# Side-chain swaps in a nanobody against spermadhesin Z13

Target, spermadhesin Z13 from Bos taurus: DSTDGLLVKDKYLCGDLYGEEYGVIFPYLGLKTECLWTIKMDPLYRILLTVRDVHENCNKESLEIIEGPPESSNSRKICDTSHAEYTSCTNTMTVKYTRKPNHPAPDFFLIFRRVL

Starting nanobody (VHH), numbered sequentially along the chain: QVQLQESGGGLVQAGGSLRLSCTTSGRTSGLKVLSWFRQAPGEEREFVGAIIRSVDIAYYADSVKGRFTISRDNAKNTFYLQMNSLKTEDTAVYYCAANRRYTPFIPDTPDYWGQGTQVTVSS

Modelled complex:
Amino acid sequence: DSTDGLLVKDKYLCGDLYGEEYGVIFPYLGLKTECLWTIKMDPLYRILLTVRDVHENCNKESLEIIEGPPESSNSRKICDTSHAEYTSCTNTMTVKYTRKPNHPAPDFFLIFRRVL
Amino acid sequence: QVQLQESGGGLVQAGGSLRLSCTTSGRTSGLKVLSWFRQAPGEEREFVGAIIRSVDIAYYADSVKGRFTISRDNAKNTFYLQMNSLKTEDTAVYYCAANRRYTPFIPDTPDYWGQGTQVTVSS
């Protein structure tokens, strides 16, 4: 249940800040080629990110999991996975999506939830 | 190329239960999200709940969480909305819907819609 998904016609959110106990990040389908979603929990918690249906092709688009805020250099690209789980080391995790202009819109989704 | 058909609507007393069915036909193998929306007279269509087929995880609007449950029967290409503890404000036309892409749970995103079934909850 996400009220963020009620925005009409902007082709969903190209980035947002999440703090709820769990949620879903849907792909952005509009014209921007770079989006950042940051998940931040209370300091005692960590984040479990479940990744589904990611495209194999990291050459023309990339989905990148950043440990911490968007400016952190500690990151991992996700390629060629139908299912994977990642647990953050801190209470903050950022997902960065980029694509080349004219690359087809992505068809993945991400589930996050807090964990101890 | 995908058809959705709701059934199971009707009149029910407040506090009661009702189960809606949505049968999918046509090229259903590519559907990724199956959902229920509702629309009361004079209101905008609103999200009720959805299930993501690949993980069988359901999501619900706050107004129905704990009272409504979505389930699927893959063999029958059918998914259900079990509505318990019904309230008069649940009165609406209920629509099933389906998406070929992962999209937020809002009325603009479904690719296919059913015809709707009336649910009326009397006091």

All structures and effects on binding described here are computed predictions, not measurements.

## Trial 1: S54E

The swap S54E, in CDR2, leaves predicted binding about the same as in the starting design, our first reference. Serine only grazes target R52 and F109, whereas glutamate packs against both and forms a salt bridge with the arginine. However, the binder shifts, and its CDR3 loses hydrogen bonds to target D53 and the backbone of target A105 and P106. Gains and losses may cancel, and the reference stays.

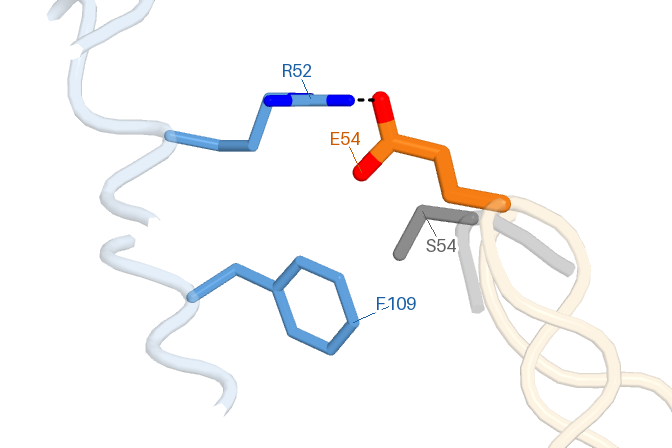
S54E near target R52 and F109, with the old binder laid onto the new pose, the old side chain gray, the new one orange and target residues blue. Only one of the repeated predictions is pictured each time, with dashes for its possible hydrogen bonds; a bond that most other predictions lack is treated as absent in the text.

## Trial 2: V55Q

V55Q, also in CDR2, is predicted to be harmful. Valine rests against target F109, and with glutamine the binder cannot be placed reliably. A compact nonpolar group plausibly suits that aromatic ring better than a longer, polar amide. Valine is kept.

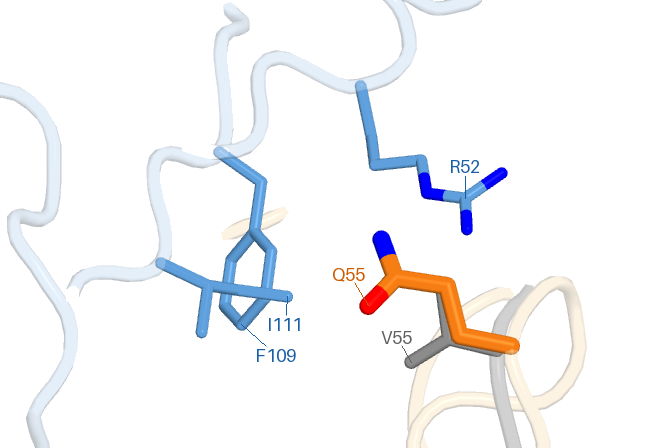
V55Q beside target R52, F109 and I111.

## Trial 3: I52V

With I52V in CDR2, predicted binding is weaker. Isoleucine also lies against target F109, and the variant yields no dependable binding geometry. Valine is just one carbon smaller, which suggests that this position needs the reach of isoleucine. The swap is dropped.

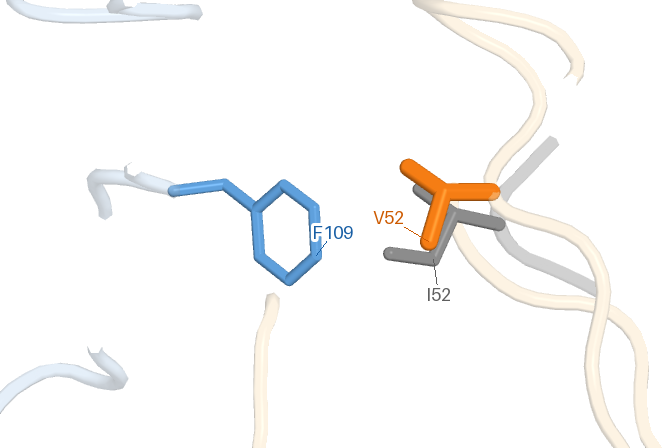
I52V beside target F109.

## Trial 4: T103R

T103R, in CDR3, scores above the reference. Threonine packs against target L29. In a shifted pose, arginine keeps that contact and adds a salt bridge to target D107. Its length and positive charge probably let it serve both the leucine and the acidic loop residue. This design becomes the reference.

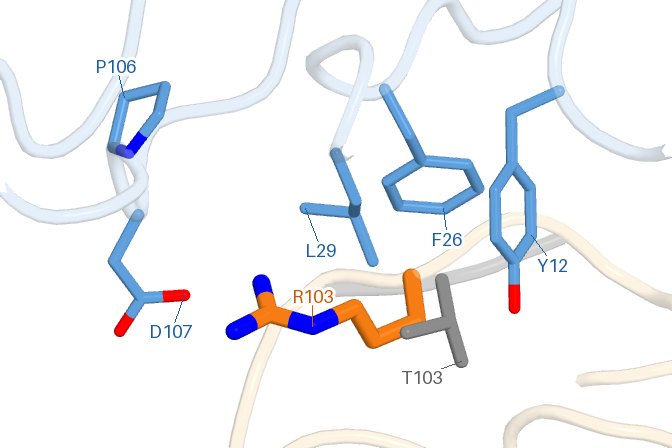
T103R among target Y12, F26, L29, P106 and D107.

## Trial 5: S54E/P104F

Combining S54E in CDR2 with P104F in CDR3 makes predicted affinity far lower. In the reference, binder P104 sits against target F26, while binder S54 hardly reaches the target. The variant has no reliable pose from which to read new contacts. Replacing proline adds bulk and frees the backbone, which might disturb CDR3, but this trial alone cannot separate the swaps. Neither is kept.

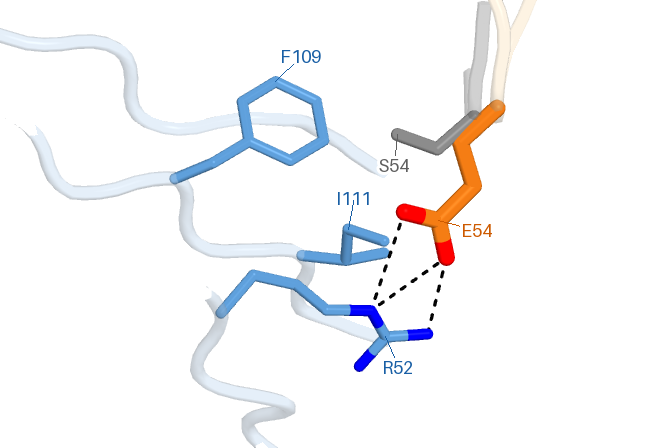
S54E near target R52, F109 and I111, with the old binder laid onto the new pose.

## Trial 6: S54E

On the reference carrying T103R, S54E alone is predicted to be harmful. Glutamate reaches target R52 without forming a salt bridge and lies near target D53, where like charges may repel. Binder Y102 also loses its packing against target F26 and D107. Serine stays. The drop is smaller than in trial 5, suggesting that P104F added damage there.

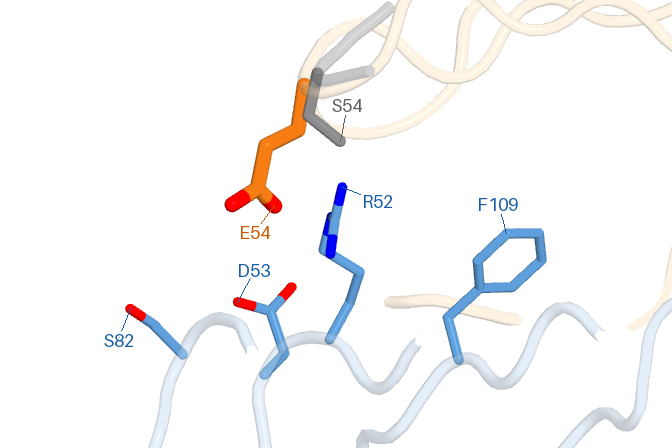
S54E among target R52, D53, S82 and F109.

## Trial 7: R103T/P104F

The CDR3 pair R103T/P104F scores below the reference. It removes both the arginine that pairs with target D107 and the proline that meets target F26, and no trustworthy pose emerges. Undoing T103R is already expected to cost something, so the share due to phenylalanine is unclear. The reference is unchanged.

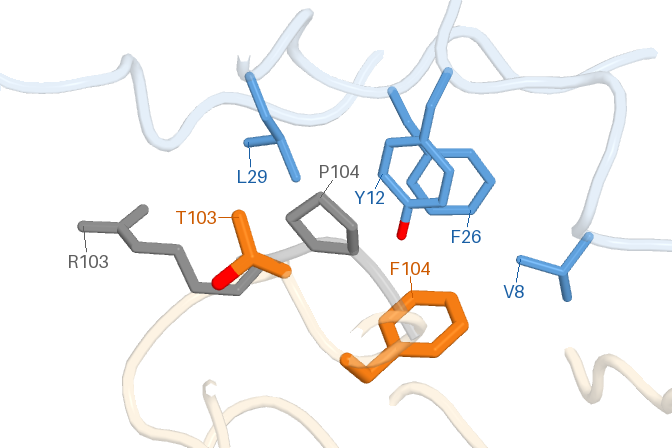
R103T/P104F near target V8, Y12, F26 and L29, with the old binder laid onto the new pose.

## Trial 8: T109K

T109K, late in CDR3, is predicted to be harmless, with no gain. Threonine touches target Y12, whereas lysine finds no lasting partner. As the pose moves, binder Y59 leaves target Y22 and V24, but binder I52 and I57 gain packing. The threonine contact appears dispensable, or is compensated. The swap is not carried forward.

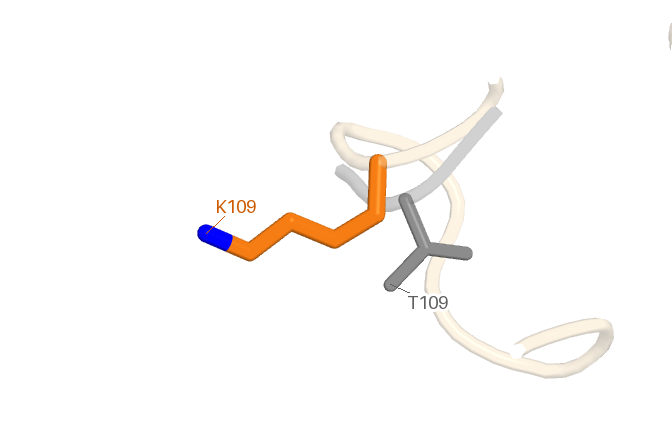
T109K, with the old binder laid onto the new pose and no target residue close enough to draw.

## Trial 9: R101N/Y102H

Predicted binding is probably weaker with R101N/Y102H in CDR3. Binder R101 forms a salt bridge with target D107, which the shorter, neutral asparagine only brushes. Histidine retains the tyrosine's hydrogen bonds to target D53 and D107, but no longer packs against target F26, D107 or F108. Either the lost charge or the smaller ring could matter, and both swaps are dropped.

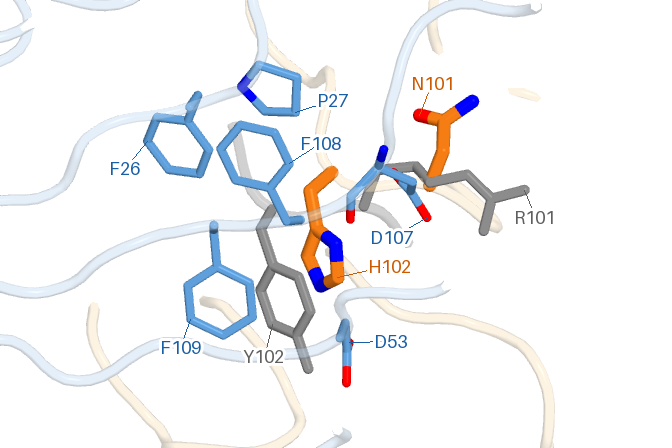
R101N/Y102H among target F26, D53, D107, F108 and F109.

## Trial 10: R103W

R103W scores about level with the reference. Tryptophan gives up the salt bridge to target D107 but still packs against target L29, and in a shifted pose its backbone hydrogen-bonds to target Y12. Positive charge therefore seems optional here, since another large side chain does about as well through different contacts. Arginine stays.

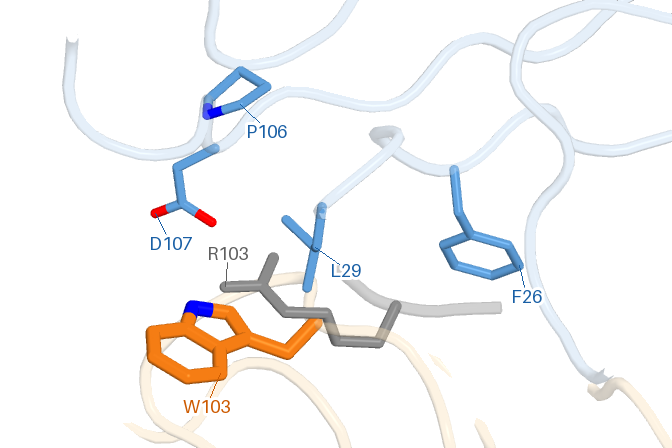
R103W beside target F26, L29, P106 and D107.

## Trial 11: F105K/I106L

Predicted affinity changes little with F105K/I106L in CDR3. Phenylalanine covers target V24 and F26, while lysine makes no stable contact. Leucine at 106 meets target K11 as isoleucine did. Binder I52 gains packing against target V24, and binder I57 against target I111, so CDR2 may make up for the missing ring. The pair is not adopted.

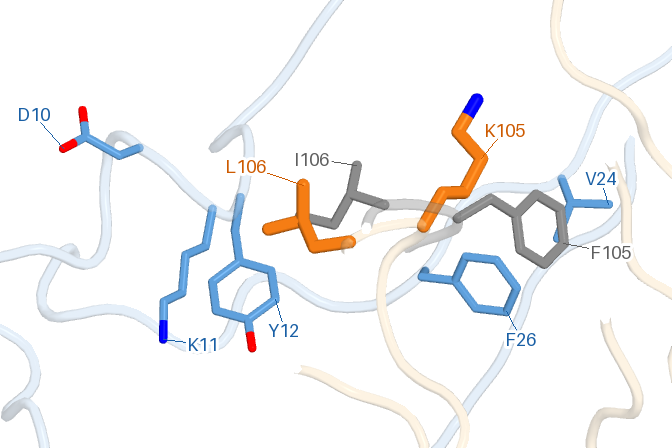
F105K/I106L near target K11, Y12, V24 and F26.

## Trial 12: F105G

F105G is predicted to be harmless, though no improvement. Glycine has no side chain to lay against target V24 and F26, but binder I52 and Y59, respectively, pick up those residues. Again the phenylalanine looks replaceable, perhaps because its neighbors can cover the same nonpolar surface. The reference stands.

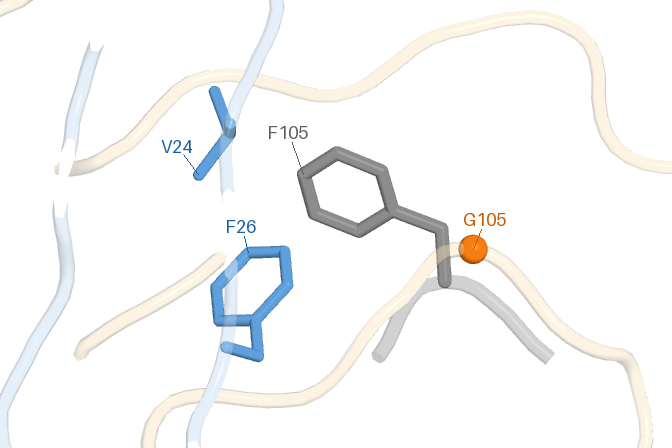
F105G beside target V24 and F26.

## Trial 13: F105L/I106L

With F105L/I106L, predicted binding is stronger. Leucine at 105 holds target F26 but releases target V24, and position 106 loses its contact with target K11. Binder I52 now packs against target V24 and F26, and binder Y59 also reaches target F26.

A smaller nonpolar residue may leave room for CDR2 while still contributing itself. Trial 11 differs only in having lysine at 105, so leucine appears the better of the two there, although the contribution of I106L is not isolated. Both swaps enter the reference.

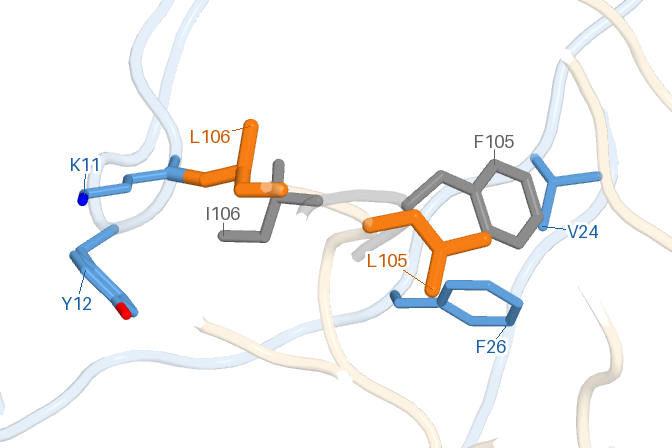
F105L/I106L near target K11, Y12, V24 and F26.

## Trial 14: S54E

On the updated reference, S54E makes no clear difference to predicted affinity. Serine only skims target F109, while glutamate forms a salt bridge with target R52. The binder shifts, its K32 trades target D107 for D53, and its I52 and Y102 lose target V24 and F26, respectively. As in trial 1, losses elsewhere seem to offset the new charge pair. Serine is retained.

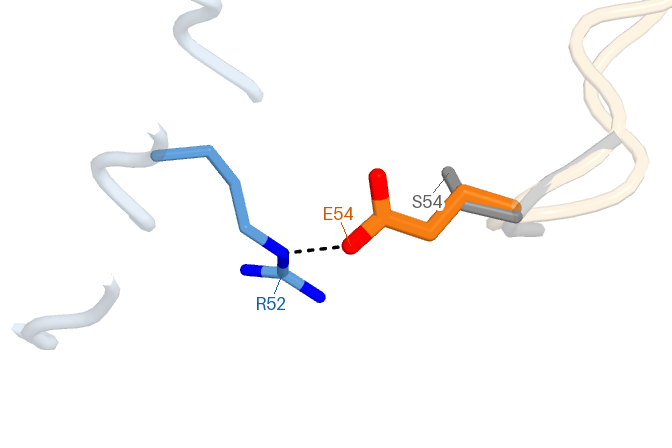
S54E beside target R52, with the old binder laid onto the new pose.

## Trial 15: I57F

I57F, in CDR2, is predicted to be helpful. Isoleucine touches only target Y22, whereas phenylalanine spans target Y22, V24 and I111. These strand residues offer a largely nonpolar surface, which a broad ring probably covers more fully. Elsewhere, binder R101 gains a hydrogen bond to the backbone of target A105, and binder Y59 leaves target F26. The reference now includes I57F.

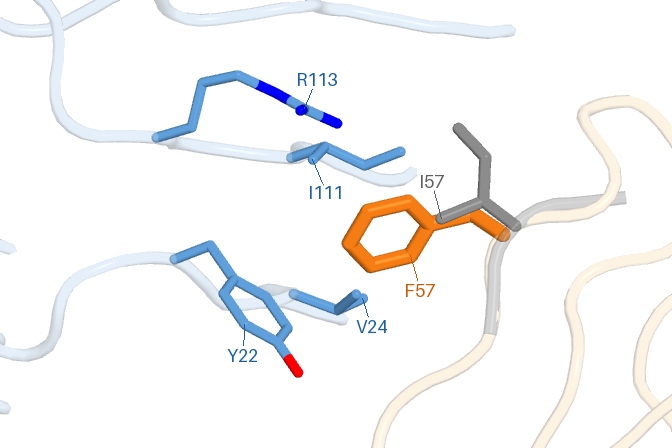
I57F among target Y22, V24, I111 and R113.

## Trial 16: I52L

Predicted affinity is lower with I52L. Leucine keeps the isoleucine's contacts with target V24, F26 and F109 and adds target I111, although binder L105 loses target F26. These contacts do not readily explain the drop. Since valine also scored below isoleucine, both size and branching may matter here. Isoleucine remains.

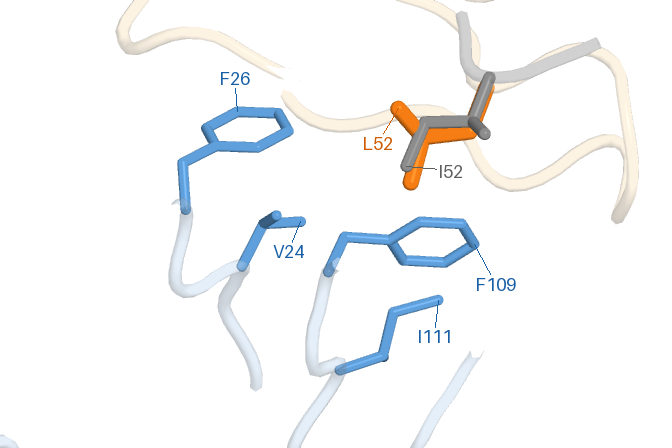
I52L among target V24, F26, F109 and I111.

## Trial 17: R103I/P104Y

R103I/P104Y scores far below the reference. By now, binder R103 hydrogen-bonds to the backbone of target P106, and binder P104 lies against target Y12 and Y28. Isoleucine cannot make that bond and packs against target Y12 and L29 instead. Tyrosine meets target F26, with a backbone hydrogen bond to target Y12.

The pose shifts, pulling binder I52 off target V24 and F26, which may account for part of the loss. Neither swap can be blamed alone, and neither is kept.

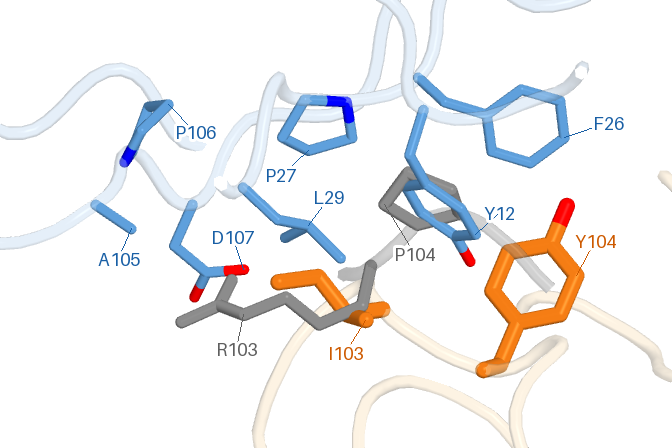
R103I/P104Y near target Y12, F26, L29, P106 and D107.

## Trial 18: V33W/Y102I

Predicted binding is much weaker with V33W in CDR1 and Y102I in CDR3. Tryptophan touches target F26, as valine did. Isoleucine keeps target F26 and F109 but loses the tyrosine's packing against target D53, D107 and F108, along with its hydrogen bonds. The contacts point toward position 102, though the paired swaps leave this open. The reference holds.

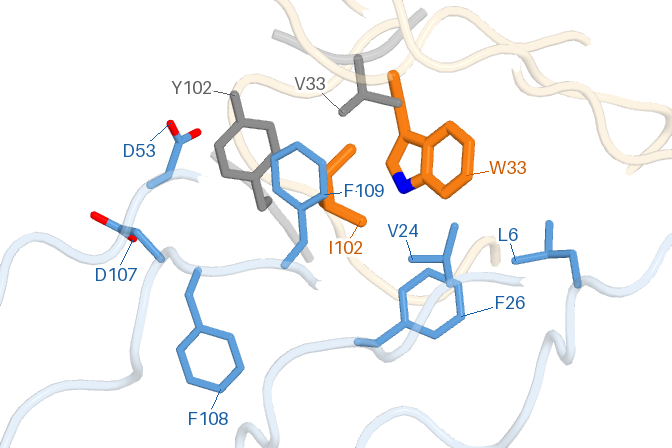
V33W/Y102I among target V24, F26, D53, D107, F108 and F109.

## Trial 19: Y102I

Y102I alone is predicted to be very harmful. Isoleucine again reaches only target F26 and F109, lacking the tyrosine's broad ring and hydroxyl. The binder moves, its K32 loses the salt bridge to target D107, and its I52 leaves target V24 and F26. This swap is thus enough for a large loss without V33W, whose own effect remains unknown. Tyrosine stays.

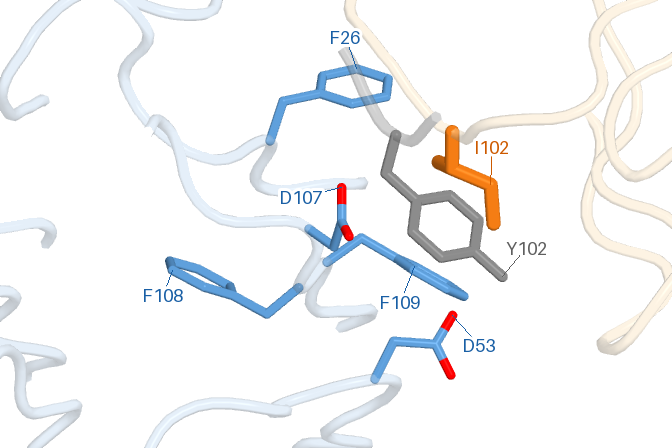
Y102I among target F26, D53, D107, F108 and F109.

## The final design: I57F/T103R/F105L/I106L

The best design is the one from trial 15. It scores far above the start, and its interface is predicted with moderate confidence.

Final sequence: QVQLQESGGGLVQAGGSLRLSCTTSGRTSGLKVLSWFRQAPGEEREFVGAIIRSVDFAYYADSVKGRFTISRDNAKNTFYLQMNSLKTEDTAVYYCAANRRYRPLLPDTPDYWGQGTQVTVSS

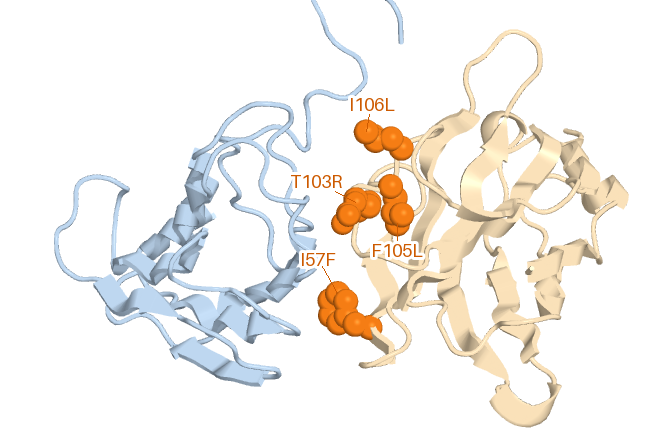
The whole final complex, with the target pale blue, the binder pale orange and the side chains that differ from the start as orange spheres.

## What this target wants from a binder

The predictions favor close nonpolar packing over target Y22, V24, F26, F109 and I111. CDR2 supplies much of it, with isoleucine preferred to valine or leucine at 52, valine to glutamine at 55, and phenylalanine to isoleucine at 57. In CDR3, leucines at 105 and 106 are favored as a pair, and 105 needs no aromatic ring.

Around target D53 and D107, the predictions favor hydrogen-bond donors and positive charge. Tyrosine at binder position 102 appears central, combining aromatic packing with hydrogen bonds to both acids, while binder K32 and R101 form salt bridges with target D107. Binder position 103 does well with a large side chain, either arginine or tryptophan.

The changes to avoid are replacing binder Y102, reshaping I52 and putting glutamine at 55. Proline is the safer choice at 104, since every design with an aromatic residue there scores below its reference, though always with a second swap present. Glutamate at 54 brings no predicted gain even when it forms a salt bridge, so a new contact must be weighed against those lost across the rest of the interface.